# Editing a nanobody against a bacterial VapC toxin

The starting design was a 117-residue nanobody set against a bacterial VapC family toxin from a type II toxin-antitoxin system. All structures and binding effects described here were computed, and none was measured in a laboratory.

Target sequence: MITAVADSHVLNWYLSGDKPLSDSARQHLETTLTNRDQIAVSTISIVELIYLTEKGRIGSKILTSLTTDLSEANGLFKEIPLDIQVARAFTRIVHADIPEMFDRVIAATALMLNVPLITADHKIRAANIPTIW

Starting nanobody: QVQLVESGGGLVQPGGSLRLSCAASRSISSIYYLGWYRQAPGKERESVASHRLGLIIYYADSVKGRFTISRDNAKNTVYLQMNSLKPEDTAVYYCTTVYYSSSRASWGQGTQVTVSS

A model of the two together, with the target as the first chain:
């Protein structure tokens, strides 16, 4: 069962072990893993991590860890493609609330799946969608 | 199903130390996830320390700098070294393991830690 969507920053922080994760976000991710449930990852977040890796903004181990996990049948992460169903959900988000396109795609993925979005982003957390932080 | 047996709990004074052990019935060399959780009376179970993909280690903020998770692959054993113990650390401590091949996490039955003068 998918319990939440993680944004690109949350993926980076969880996969790297960096400190910025809130205790609430970390406990949700850990509980999802031990319940053998899944965290959704938008294809656009994977593209963003590839871009950041190429620019040297994050270590290549983070992307390798994610792609290894995605290749496992029982891995924590499940890729959700940007398709027409996500695009329909995208129209339900007001541009003024989430003006950045990548963020709006990720939020739309959470709306389509009817699950919260794990994010530290204050604009997204102020929008009218369920979030975990 | 992996069997997990915790040991090393007990009564200890504040500022004391304990080392918890968790013996696994299966090899832990290629484990996906291992962790220690605790549950205090009247509280929900919380993750205390965890180890993912062999290299990534997390600690709860309340135990960081005082607790250390480790493992001995040859003995199929996971450890939690607990130093500078506080009354707030009083709980039942559970170890858990996850393998990629498994549709369930394995849990031990728990070991009681009591920190009291």
């Amino acid at each position: 069962m998918i319990t939440a969507v993680a944004d690109s920053h949350v993926l980076n922080w969880y996969l790297s072990g960096d400190k910025p994760l809130s205790d609430s976000a970390r406990q949700h991710l850990e509980t999802t893993l031990t319940n053998r449930d899944q965290i959704a990852v938008s294809t656009i977040s994977i593209v963003e991590l590839i871009y950041l890796t190429e620019k040297g903004r994050i270590g290549s181990k983070i992307l390798t860890s994610l792609t290894t996990d995605l290749s496992e049948a029982n891995g924590l992460f499940k890729e959700i493609p940007l398709d027409i169903q996500v695009a329909r959900a995208f129209t339900r988000i007001v541009h003024a609330d989430i003006p950045e396109m990548f963020d709006r795609v990720i939020a739309a993925t959470a709306l389509m799946l009817n699950v919260p979005l794990i994010t530290a982003d204050h604009k997204i957390r102020a929008a009218n969608i369920p979030t975990i932080w | 199903q992996v069997q997990l047996v915790e040991s090393g709990g007990g009564l200890v004074q504040p500022g004391g130390s304990l080392r918890l052990s968790c013996a696994a019935s299966r090899s832990i060399s290629s484990i996906y996830y291992l962790g220690w959780y605790r549950q205090a009376p009247g509280k929900e179970r919380e993750s205390v320390a965890s180890h993912r993909l062999g290299l990534i280690i997390y600690y709860a903020d309340s135990v960081k700098g005082r607790f250390t998770i480790s493992r001995d692959n040859a003995k199929n054993t996971v450890y939690l070294q607990m130093n500078s113990l506080k009354p707030e650390d009083t709980a039942v401590y559970y170890c858990t393991t996850v393998y990629y091949s498994s549709s369930r996490a394995s849990w031990g039955q728990g070991t009681q830690v009591t920190v009291s003068s």

Residues are numbered sequentially along each chain, without an antibody numbering scheme.

The nanobody lay across a target helix carrying E30, L33 and T34. Binder residues Y33, S47 and S50 hydrogen-bonded to target E30, and binder Y37 to its backbone. On one side, CDR2 reached target Y14 and L15; on the other, CDR3 met the target loops around R36 and E72. Each candidate was built from and compared with the best design so far, called the parent sequence.

## 1. Y100R

In CDR3, Y100 rested against target E72 and G75 and made a backbone hydrogen bond to N74. When Y100R was modeled, the complex was destabilized, and the edit was dropped.

The arginine kept the backbone bond and formed a salt bridge with target E72, but the packing on G75 disappeared. A charge pair competing with water may not have repaid the loss of the ring's contacts.

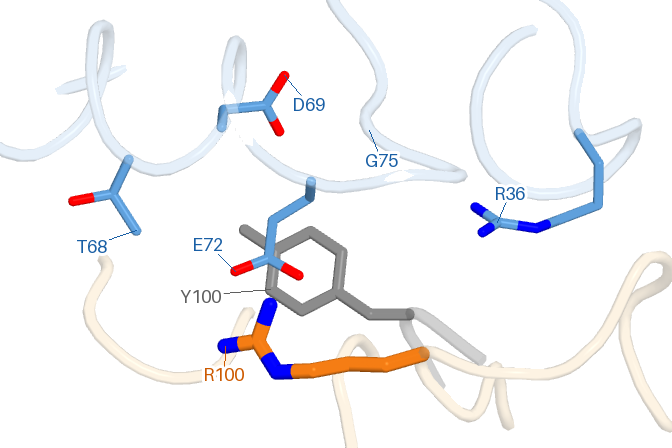
Y100R near target E72 and G75, with the old side chain in gray, the new one in orange and target residues in blue. The close-ups each come from a single predicted structure, whose polar contacts are dashed; the text goes by what most predictions agree on, which may be fewer bonds.

## 2. Y33D + Y58T + S101D + S102G

Binder Y33 in CDR1 covered target E30, L33 and T34, while Y58 in CDR2 touched target Y14, G17, L21 and R26. In CDR3, S101 grazed target N74, and the S102 backbone bonded to target R36. The variant was predicted to be strongly affinity-lowering and was discarded.

It could not be placed reliably on the target. An aspartate beside target E30 plausibly brought repulsion, but any of the edits could have contributed.

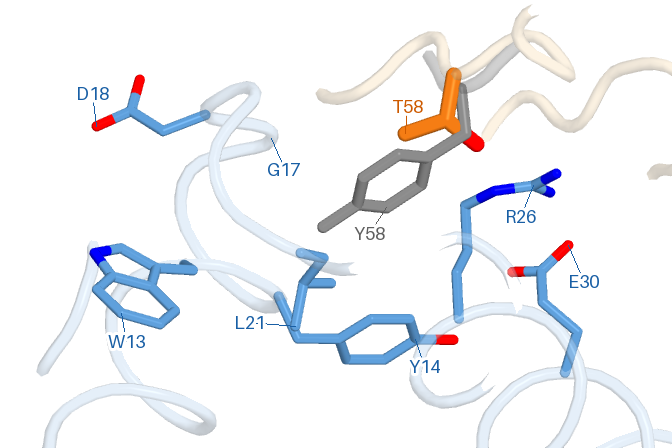
Y58T laid onto the parent's pose, near target Y14, L21 and R26.

## 3. L55D

L55 in CDR2 only brushed target K61. With L55D, the modeled binder appeared to bind more tightly, and it became the parent sequence.

The aspartate found no lasting partner. Binder R52 gained a hydrogen bond to the target Y14 backbone and binder Y100 reached target D69, while contacts with target L15 and L76 were lost. An acid may suit the nearby lysine, though the contacts do not clearly explain the gain.

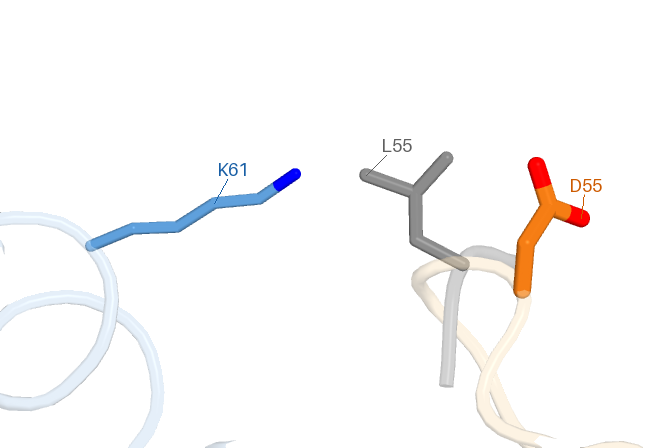
L55D beside target K61.

## 4. Y58N

In the new parent sequence, binder Y58 lay against target L21 and R26. The binder with Y58N was a stronger predicted hit, and the edit was carried forward.

The asparagine touched only target R26, and binder Y32 lost its hydrogen bond to target D69. A small polar side chain may sit more easily beside the arginine, but these contacts leave the improvement unexplained.

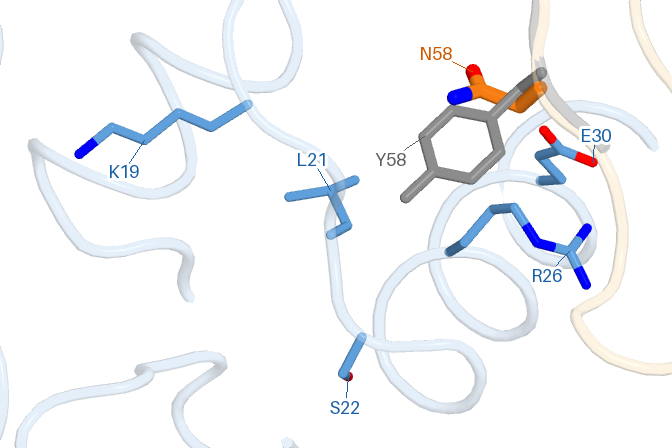
Y58N near target L21 and R26.

## 5. Y33S + Y59H + V98I + S103L

Binder Y33 sat on the central helix, and the backbone of Y59 in CDR2 bonded to target R26. In CDR3, V98 touched target L33, T34 and R36, while S103 skimmed target R36 and N74. The computed verdict was a severely impaired binder, so the parent sequence stood.

No dependable binding arrangement emerged. As in candidate 2, the Y33 ring had been removed, making it a suspect without isolating its effect.

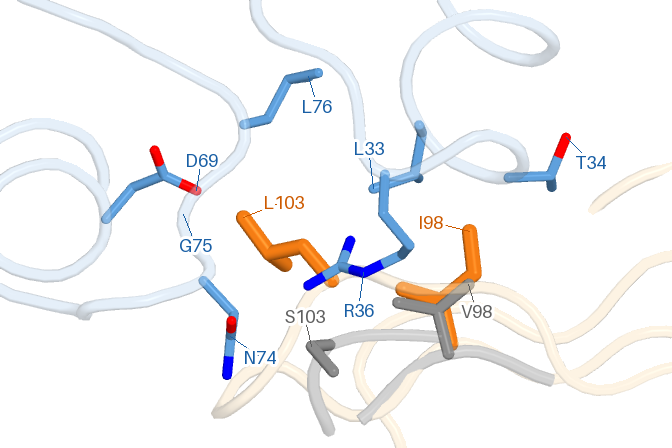
V98I + S103L laid onto the parent's pose, near target L33, R36 and N74.

## 6. R52F + I56V + S101N + R104E

In CDR2, R52 leaned on target Y14 and bonded to its backbone, and I56 touched target G17. In CDR3, S101 and R104 made glancing contact with target N74 and R36, respectively. When these edits were modeled, the complex was stabilized, and all four entered the parent sequence.

Binder F52 nestled among target Y14, L15, L33, L76 and F77, with binder V56 joining it on L15. The N101 backbone bonded to target E72 and N74, while E104 stayed peripheral. Binder Y32 also regained its bonds to target D69 and L76. Trading a charged side chain for an aromatic ring on a hydrophobic patch is an attractive explanation, although no single edit can be credited.

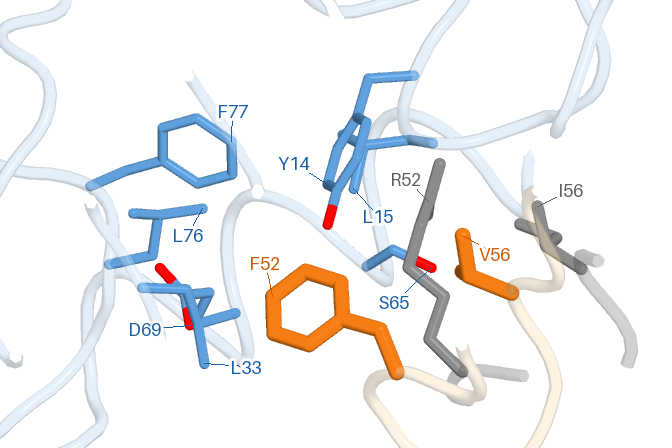
R52F + I56V with target Y14, L15, L33, L76 and F77.

## 7. S50F

The small S50 of CDR2 hydrogen-bonded to target E30. S50F was predicted to be affinity-lowering and was set aside.

The ring pressed against target Y14, R26 and E30 but could not supply the hydrogen bond. Although contacts appeared elsewhere, binder Y37 lost its bonds to target E30 and T34, and binder Y33 left T34. The added bulk probably disturbed its neighbors' fit on the helix.

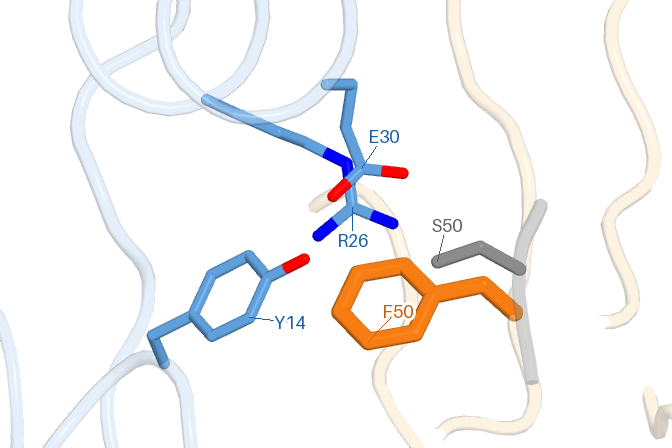
S50F among target Y14, R26 and E30.

## 8. S103T

S103 in CDR3 scarcely reached target R36 and N74. With S103T, the modeled binder appeared to bind about as tightly, and the parent sequence was retained.

Threonine made the same faint contacts, so its extra methyl group probably had little to engage.

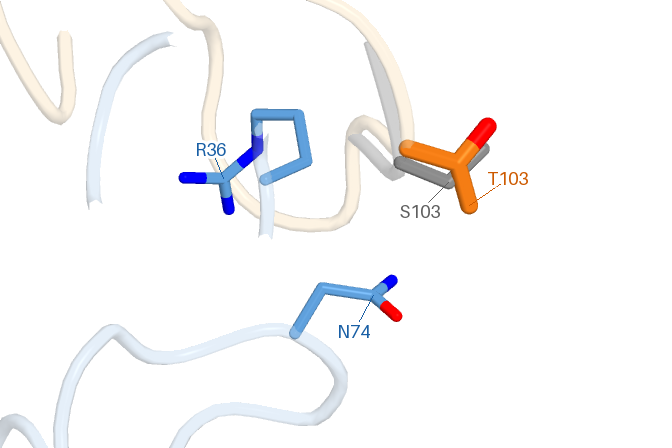
S103T near target R36 and N74.

## 9. S102N

Binder S102 held target R36 through a backbone hydrogen bond. The binder with S102N was a comparable predicted hit and was not adopted.

The bond survived, as is reasonable for an interaction that does not use the side chain.

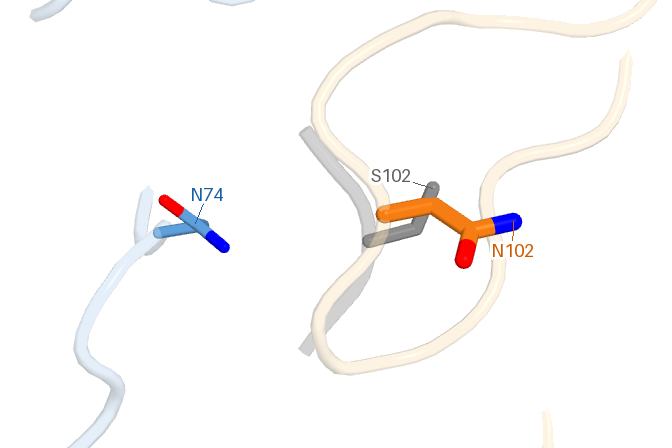
S102N near target N74.

## 10. Y100R

In the current parent sequence, binder Y100 packed only against target E72. The computed verdict on Y100R was an equivalent binder, and tyrosine stayed.

Arginine again paired with target E72, and binder N101 gained packing and a hydrogen bond at target A73. Unlike in candidate 1, there was no G75 contact to lose, which may explain why the same edit cost less here.

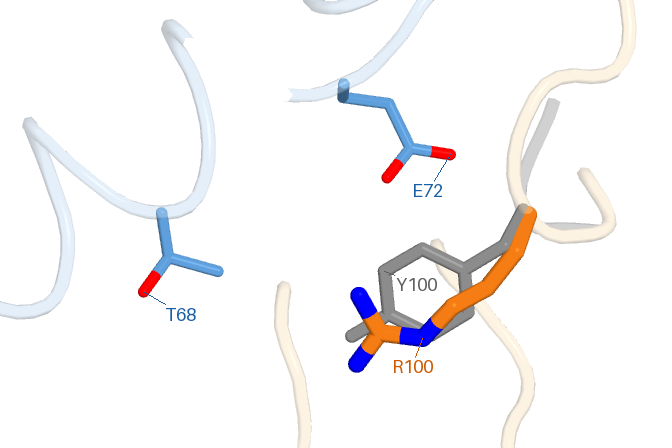
Y100R near target T68 and E72.

## 11. S103N

Binder S103 lay at the fringe of the interface, by target R36 and N74. When S103N was modeled, the complex was essentially unaffected, and the edit was not kept.

Asparagine remained as marginal as threonine had been, suggesting little preference among small polar residues here.

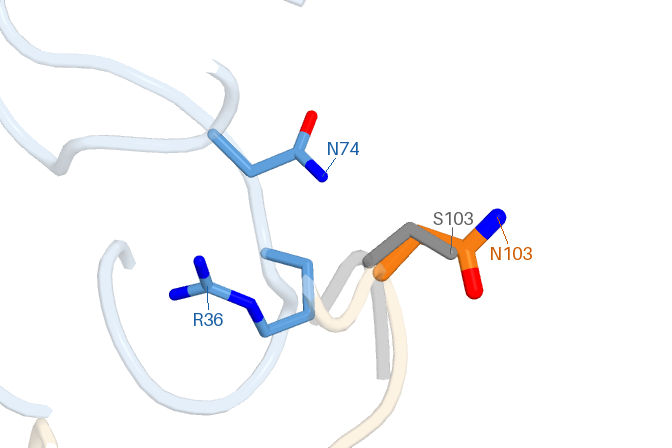
S103N near target R36 and N74.

## 12. S50W

Binder S50 belonged to the hydrogen-bond network around target E30. S50W was predicted to be strongly affinity-lowering and was rejected.

Tryptophan contacted target Y14, R26 and E30 and even hydrogen-bonded to E30, but binder S47 lost bonds to target R26 and E30. Both rings tried at position 50 thus broke neighboring bonds, pointing to size as the likely problem.

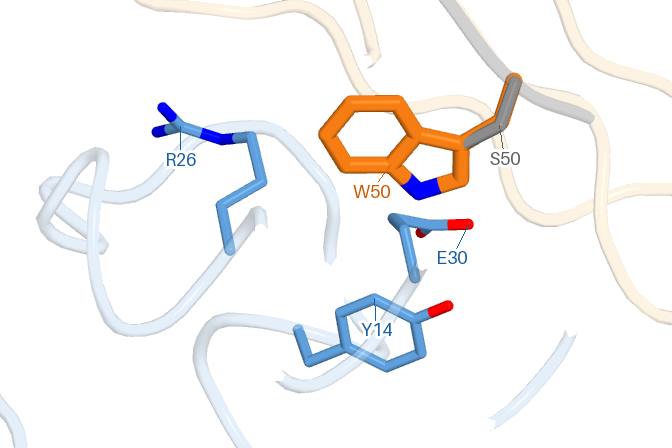
S50W among target Y14, R26 and E30.

## 13. V98I

V98 in CDR3 now rested on target R36 alone. With V98I, the modeled binder appeared to bind roughly as tightly, so valine remained.

Isoleucine also reached target L33, but binder Y32 lost contact with that residue and binder A105 with target T34. The gains and losses may have canceled.

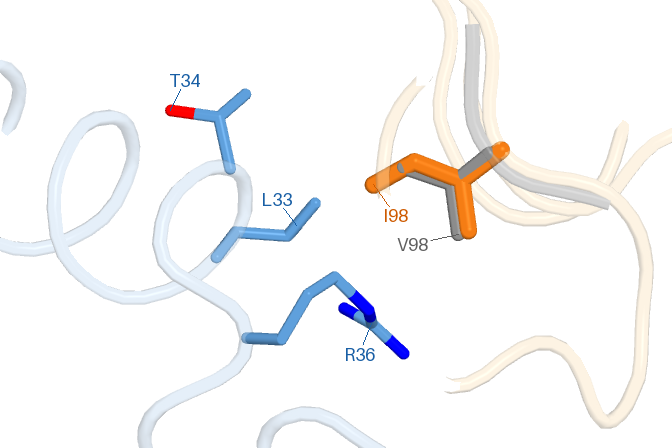
V98I beside target L33, T34 and R36.

## 14. N101L

The backbone of binder N101 bonded to target E72 and N74. The binder with N101L was a comparable predicted hit, leaving the parent sequence unchanged.

Leucine lost both bonds and merely grazed target N74, suggesting that those bonds contributed little.

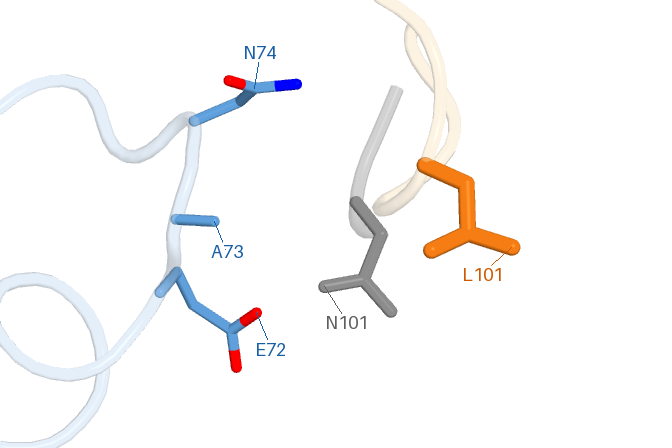
N101L beside target E72, A73 and N74.

## 15. Y32H + Y33M + V98P + N101K

In CDR1, Y32 touched target L33, D69 and E72 and bonded to D69 and the L76 backbone, while binder Y33 covered the central helix. Binder V98 met target R36, and binder N101 bonded to target E72 and N74. The computed verdict was a severely impaired binder, and the edits were discarded.

The variant had no trustworthy placement. Losing both tyrosines could have stripped away central contacts, and proline could have distorted the base of CDR3, but these effects cannot be separated.

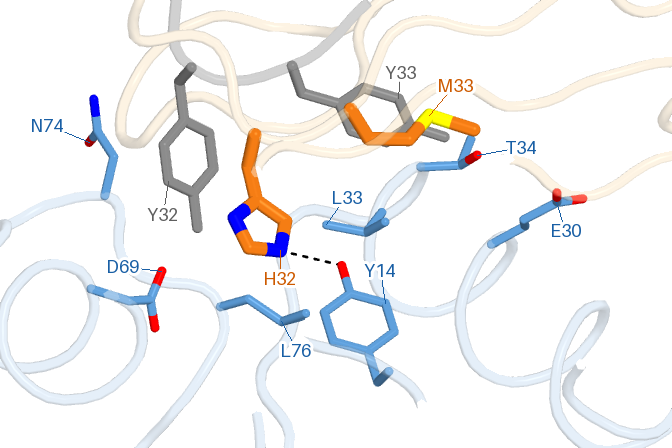
Y32H + Y33M laid onto the parent's pose, near target E30, L33, T34 and D69.

## The resulting design

Candidate 6 was the best overall, carrying R52F + L55D + I56V + Y58N + S101N + R104E. It was predicted to bind far better than the start, with a confidently modeled interface.

Final nanobody: QVQLVESGGGLVQPGGSLRLSCAASRSISSIYYLGWYRQAPGKERESVASHFLGDVINYADSVKGRFTISRDNAKNTVYLQMNSLKPEDTAVYYCTTVYYNSSEASWGQGTQVTVSS

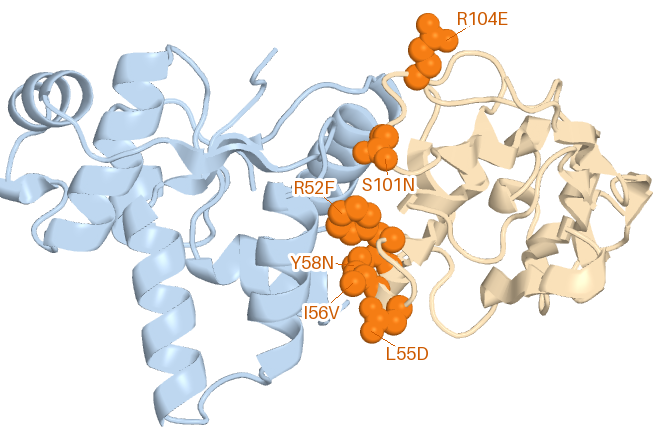
The whole final complex, with the target in pale blue, the binder in pale orange and side chains that differ from the start as orange spheres.

## What this target wants from a binder

The predictions favored hydroxyl-bearing residues around target E30: tyrosines at binder positions 33 and 37, and serines at 47 and 50. Nearby, binder Y32 linked target L33, D69 and L76. In CDR2, the favored combination put hydrophobic F52 and V56 on the patch around target L15, a small polar N58 by target R26, and an acidic D55, which formed a salt bridge with target K61 in the final model. On that background, single edits at CDR3 positions 98 and 100 to 103 were tolerated but brought no predicted gain.

The predictions argued against bulky rings at position 50, where new contacts came at the expense of existing hydrogen bonds. They also favored leaving binder Y33 alone, since every candidate that replaced it fared far worse, though always alongside other edits.